The starting design was a three-helix minibinder of 86 residues, modelled lying across a helical domain and the long C-terminal helix of its target, a transposase from Bacillota (possibly only part of the full protein).

Target sequence: MSKRIFTEKEIKLLSANNYVKSVSSKGITYTEEFKHIFIAENENGKQPREIFEECGFDIDIIGMDRVRGSGKRWRANYRQNGVSGLRDTRKGNSGRPSERELSIEEKYVRLEAQNNLLRAENELLKKIRLAGKRMKKK

Starting binder: SDDESAEFDRFIDRAEDELDDLEYRLDEDPGNEDVRAALFDLSEQLLAFMDKALRRFKAGENPEEAYKNFFALAMLQRWANRALAQ

The binder's first helix was acidic, with Asp13, Glu16, Asp17 and Asp20 facing the target's basic Arg68, Lys72, Arg75 and Arg79. Its second helix ran along the long target helix, presenting Phe40, Leu47, Met50, Leu54 and Phe57. The third bridged both regions, placing Phe70 against target Leu111 and Trp79 against target Pro48. All structures and effects described here came from calculation, and none was measured at the bench.

Round 1 changed binder Trp79 to Arg and Asn81 to Phe, which was predicted to destabilize the complex severely. In the third helix, Trp79 had rested against target Gln47, Pro48 and Arg75, whereas arginine found no lasting partner. Phe81 touched target Glu121 and Leu125 but could not make the asparagine's hydrogen bonds to Glu121, Asn122 and the Leu118 backbone. Either loss could have mattered, and the starting design was retained.

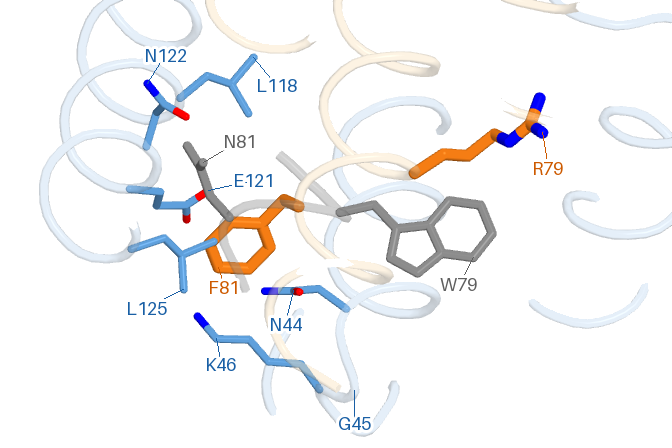
Trp79 to Arg and Asn81 to Phe near target Gly45, Glu121 and Leu125, with old side chains gray, new ones orange and target residues blue. The close-ups each come from a single predicted structure, whose polar contacts are dashed; the description keeps to bonds found in a majority of the models.

In round 2, Leu47 to Tyr with Met75 to Leu was predicted to destabilize the complex, and both were dropped. On the second helix, Tyr47 kept the contacts with target Arg119 and Asn122 and added hydrogen bonds to the target backbone. On the third, Leu75 lost the methionine's reach to target Arg75. That loss may have outweighed the new bonds, though the substitutions were not separated.

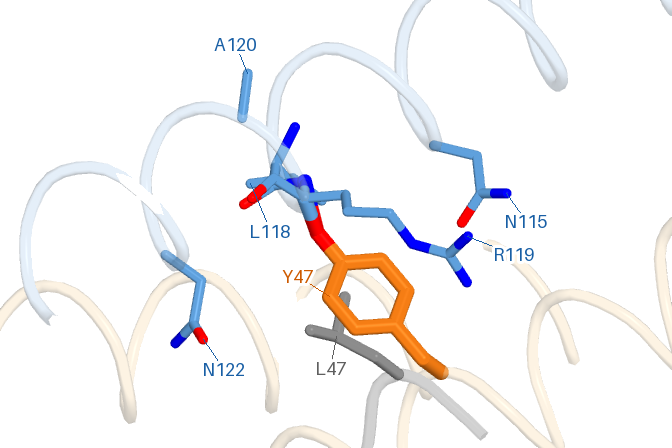
Leu47 to Tyr beside target Leu118, Arg119 and Asn122.

Round 3 combined Ala37 to Asp with Asn69 to Asp, a pair predicted to stabilize the complex. Ala37, in the second helix, had only grazed target Arg129, and the aspartate formed a salt bridge with it. Position 69, in the third helix, had no persistent contact in either form. The bridge was the visible gain, but extra negative charge may also have suited this basic target generally. Both were carried forward.

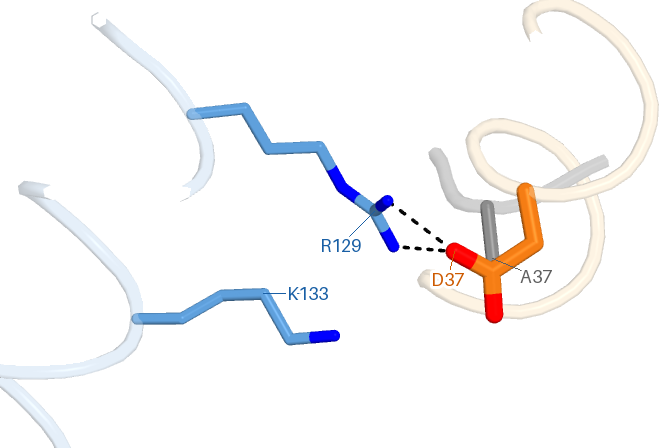
Ala37 to Asp with target Arg129 and Lys133.

Asp27 to Tyr followed in round 4 and was predicted to stabilize the complex further. In the best design so far, this first-helix aspartate only skimmed target Arg49. Tyrosine lay against that arginine, and binder Glu23 gained a salt bridge to it. The broad ring probably offered arginine a better resting surface, and Tyr27 was kept.

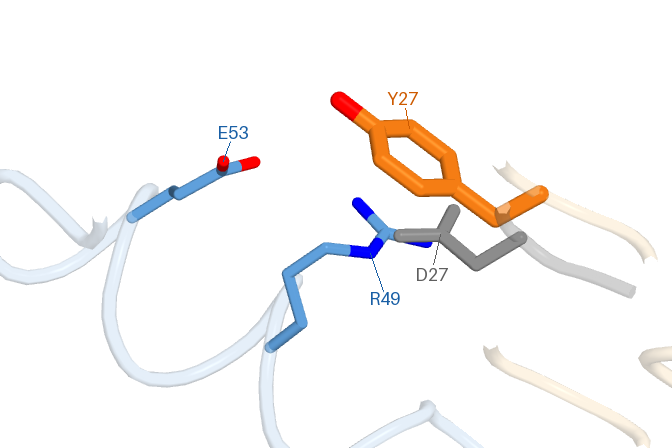
Asp27 to Tyr near target Arg49 and Glu53.

Round 5 tried Phe71 to Tyr and Asn81 to Phe, leaving predicted stability essentially unchanged. In the third helix, position 71 lost contact with target Val83, while Phe81 again gave up hydrogen bonds and sat against target Glu121 and Leu125. Its tolerance here suggested that replacing Trp79 had done most of the damage in round 1. Neither substitution was adopted.

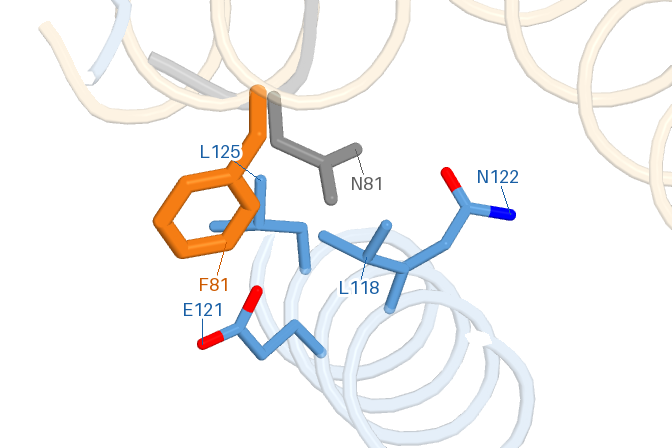
Asn81 to Phe among target Glu121, Asn122 and Leu125.

With Leu47 to Trp and Arg82 to Gln in round 6, the complex was predicted to be greatly destabilized. Tryptophan reached the same target residues as leucine, Arg119 and Asn122. Arg82, late in the third helix, had covered target loop residues Gly45 and Lys46 and formed a salt bridge with Glu50, all of which glutamine lost. This seemed a likely cause, although tryptophan's bulk could have contributed. The pair was discarded.

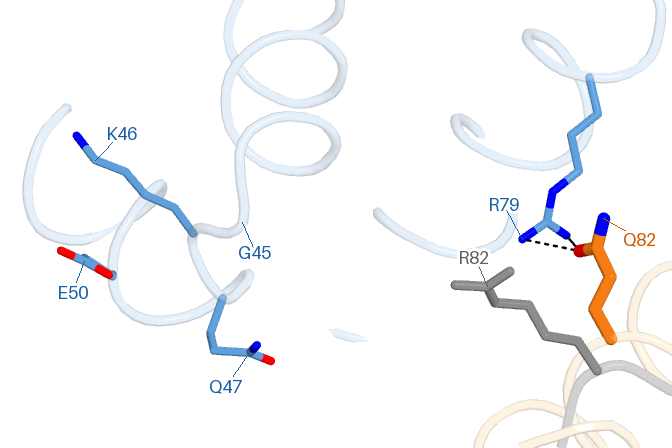
Arg82 to Gln near target Gly45, Lys46 and Glu50.

Round 7 introduced Asp17 to Gln and Ala83 to Leu, which were predicted to destabilize the complex and were not kept. Neutral glutamine gave up the first-helix salt bridge to target Lys72, and binder Asp13 lost its own bridge to that lysine. Leu83, like alanine, hardly reached target Gln47, so weaker charge pairing was the more plausible explanation.

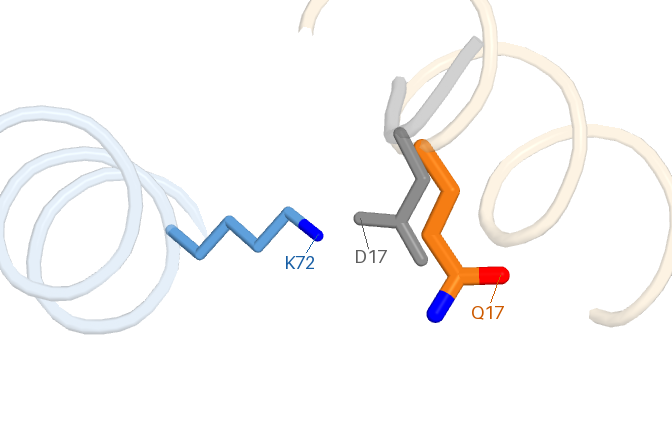
Asp17 to Gln opposite target Lys72.

In round 8, Arg82 to Phe alone was predicted to destabilize the complex strongly. The ring still lay against target Gly45 and Lys46, but the salt bridge to Glu50 disappeared, as did that between binder Glu23 and target Arg49. Together with round 6, this suggested that position 82 needed its positive charge. Arginine stayed.

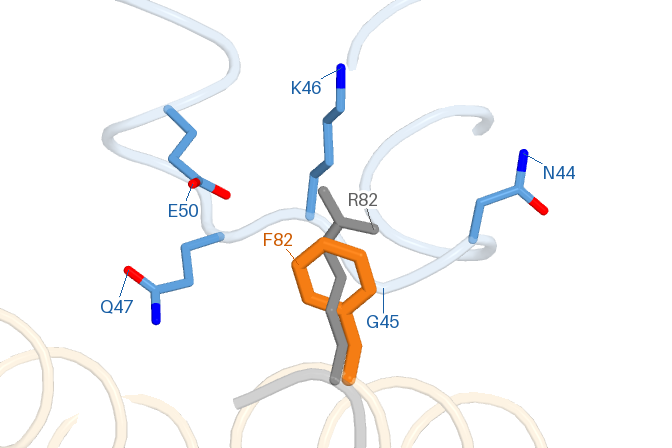
Arg82 to Phe alongside target Gly45, Lys46 and Glu50.

Round 9 paired Tyr27 to Pro with Tyr67 to Phe, and the prediction was a large destabilization. Phe67, in the third helix, preserved the contacts with target Lys107 and Leu111. Proline lost hold of target Arg49, and so did binder Tyr24. Lacking a backbone amide hydrogen, proline may also have disturbed the first helix. Both tyrosines were retained.

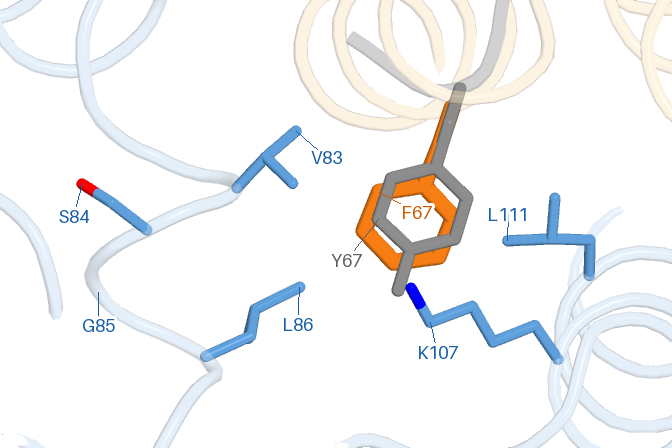
Tyr67 to Phe with target Val83, Lys107 and Leu111.

Tyr27 to Val and Phe70 to Ile, in round 10, were also predicted to destabilize the complex heavily and were set aside. Valine scarcely met target Arg49. In the third helix, Phe70 had spanned target Leu111, Gln114 and Asn115, while isoleucine reached only Leu111. Both substitutions replaced a ring with a smaller, branched side chain, and their shares of the loss could not be told apart.

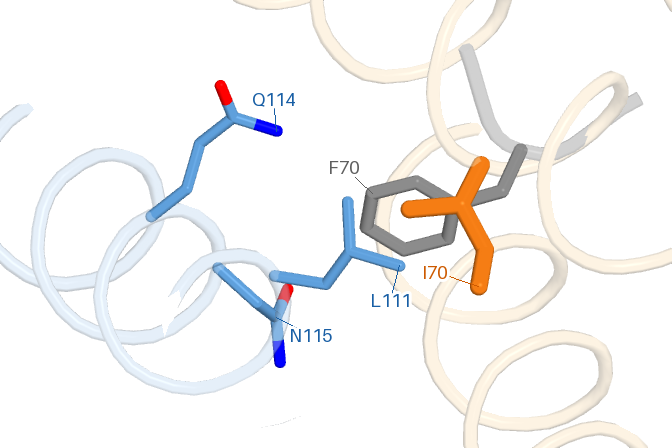
Phe70 to Ile beside target Leu111, Gln114 and Asn115.

Round 11 changed Arg78 to Thr, which was predicted to destabilize the complex. From the third helix, arginine had hydrogen-bonded to the target's Glu43 backbone and to Gln114, linking the two target regions. Threonine kept only a contact with target Asn44 and was presumably too short to span the gap, so Arg78 remained.

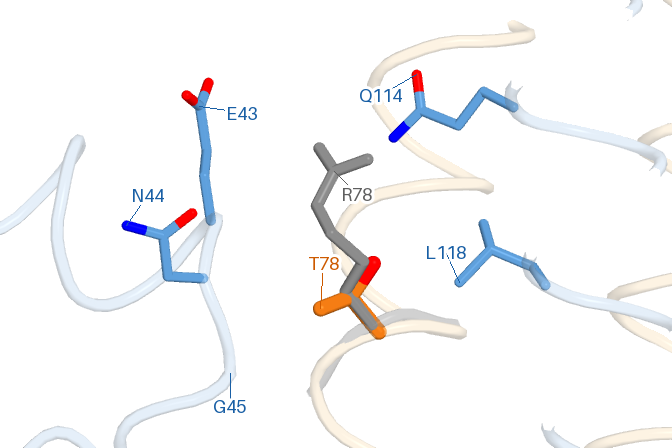
Arg78 to Thr near target Glu43, Asn44 and Gln114.

For round 12, Phe40 to Asp was joined by Met75 to Tyr, and the complex was predicted to be sharply destabilized. Phe40, in the second helix, had covered target Asn122, Leu125, Lys126 and Arg129, whereas aspartate offered only a salt bridge to Arg129. Tyr75 retained the methionine's partners and added a hydrogen bond to target Asn42. Lost aromatic packing at position 40 was the likelier cause, although crowding at 75 was possible. Neither was kept.

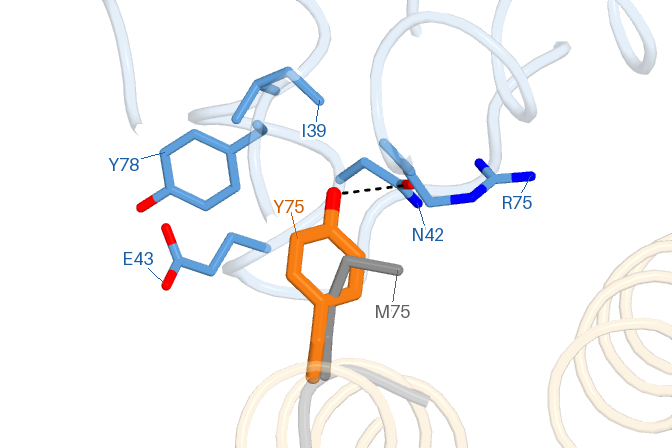
Met75 to Tyr among target Asn42, Glu43, Arg75 and Tyr78.

Round 13 brought Glu23 to Thr and Ser43 to Val, together predicted to stabilize the complex. In the second helix, valine replaced a hydrogen bond to target Asn122 with nonpolar packing. In the first, threonine gave up the salt bridge to target Arg49 and most contact with Gln47. The contacts, mostly losses, did not readily explain the gain. Both substitutions entered the best design so far.

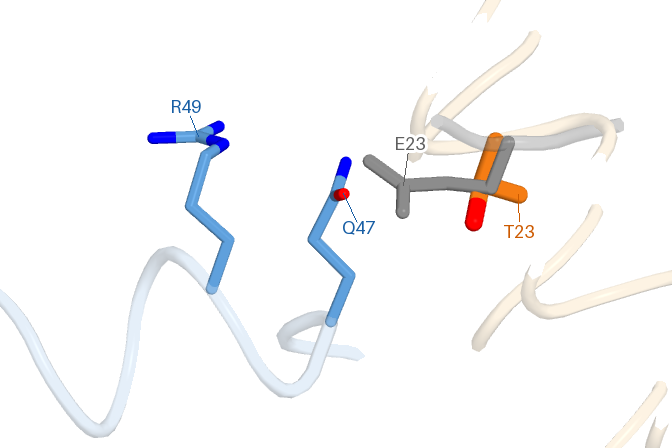
Glu23 to Thr near target Gln47 and Arg49.

In round 14, Asp51 to Glu made no appreciable difference to predicted stability. Either acid at this second-helix position hydrogen-bonded to target Asn115 and formed a salt bridge with Arg119, so the extra length apparently added nothing. Asp51 was left in place.

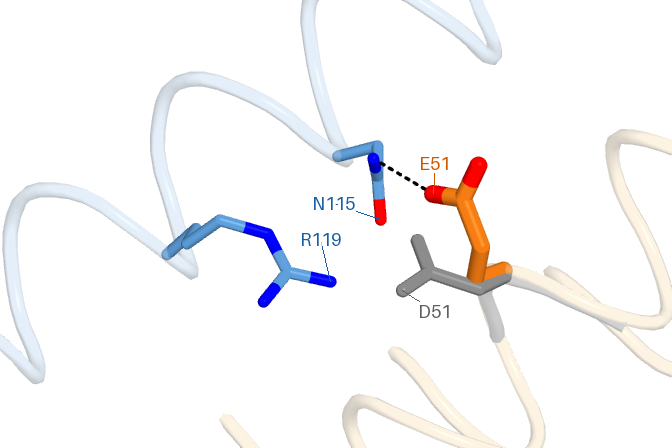
Asp51 to Glu with target Asn115 and Arg119.

Round 15 tested Leu47 to Ala, predicted neither to stabilize nor to destabilize the complex. Alanine lost most of the packing against target Arg119 and Asn122, while binder Phe40 and Asn81 picked up contacts with Asn122. These neighbours may have compensated. Leucine was retained, though it appeared dispensable.

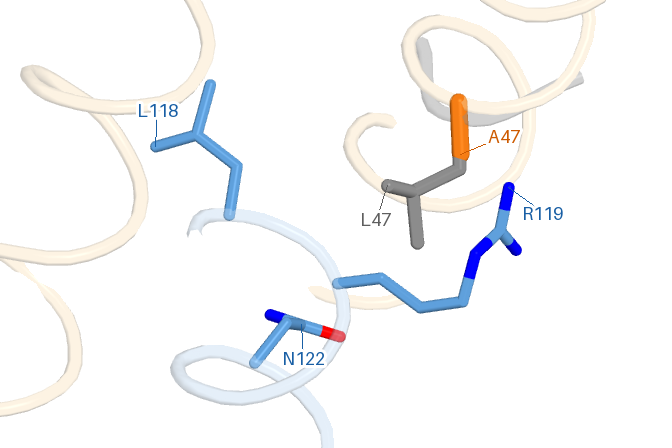
Leu47 to Ala beside target Leu118, Arg119 and Asn122.

Glu16 to Lys, in round 16, was predicted to destabilize the complex profoundly. The glutamate had paired with target Arg75 and Arg79, but lysine held no stable contact. The binder shifted, its Asp13 and Asp17 parting from target Lys72 and its Asp20 from target Arg68. Charge repulsion probably displaced the first helix from this basic patch, and the substitution was rejected.

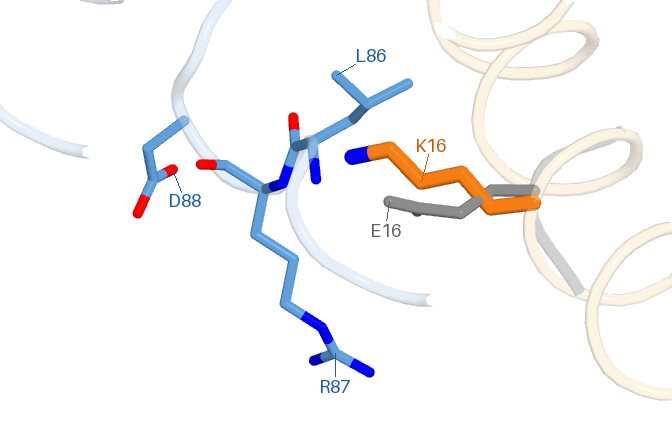
Glu16 to Lys, with the old binder laid onto the new pose, near target Leu86, Arg87 and Asp88.

Round 17 changed Lys68 to Tyr, and predicted stability stayed about level. This third-helix lysine had only brushed target Arg79, Gln80 and Gly82. Tyrosine settled against target Val83, but that loop contact seemed to add little, and it was not adopted.

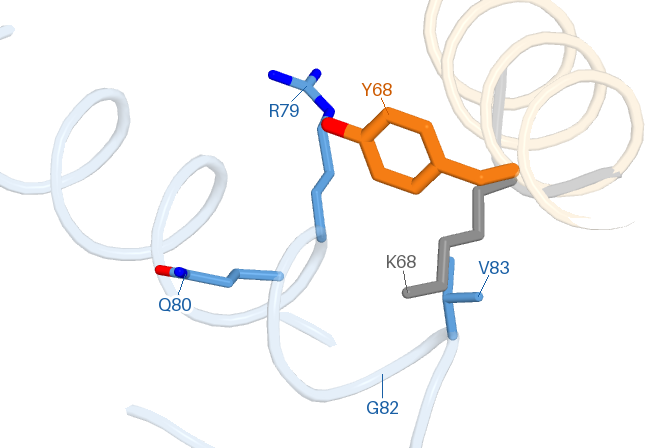
Lys68 to Tyr near target Arg79, Gln80, Gly82 and Val83.

The best design overall was the one from round 13. It carried Glu23 to Thr, Asp27 to Tyr, Ala37 to Asp, Ser43 to Val and Asn69 to Asp. Together these were predicted to stabilize the complex greatly relative to the start, and the interface was modelled with confidence.

Final binder: SDDESAEFDRFIDRAEDELDDLTYRLYEDPGNEDVRDALFDLVEQLLAFMDKALRRFKAGENPEEAYKDFFALAMLQRWANRALAQ

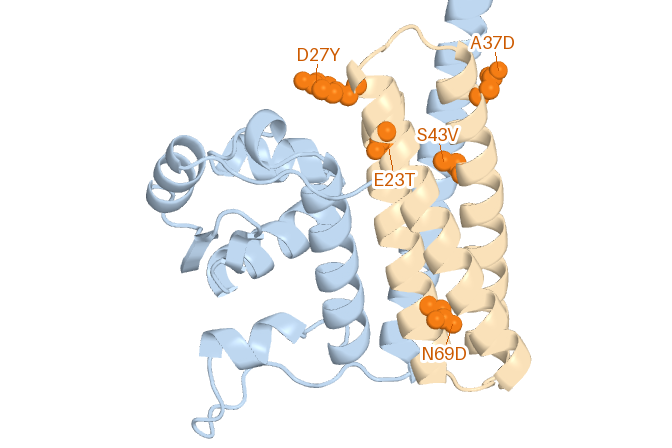
The whole final complex, with the target pale blue, the binder pale orange and side chains that differ from the start as orange spheres.

The predictions favored a binder that met the target's basic patches with acids: Glu16 against target Arg75 and Arg79 and, on evidence from paired substitutions, Asp17 against target Lys72 and Asp37 against target Arg129. They also favored long, basic side chains in the third helix, with Arg78 reaching target Glu43 and Gln114, and Arg82 reaching target Glu50. Aromatic rings appeared to carry much of the packing, most clearly Tyr27 on target Arg49, and probably binder Phe40, Phe70 and Trp79. Thr23 and Val43 were preferred as a pair.

Alanine at binder position 47, glutamate at 51 and tyrosine at 68 were tolerated without benefit, while larger rings at 47 appeared only in poorer designs. The predictions argued against reversing the charge at 16, shortening Arg78, neutralizing Arg82, or replacing the main interface rings with small or charged side chains, even where a new salt bridge resulted.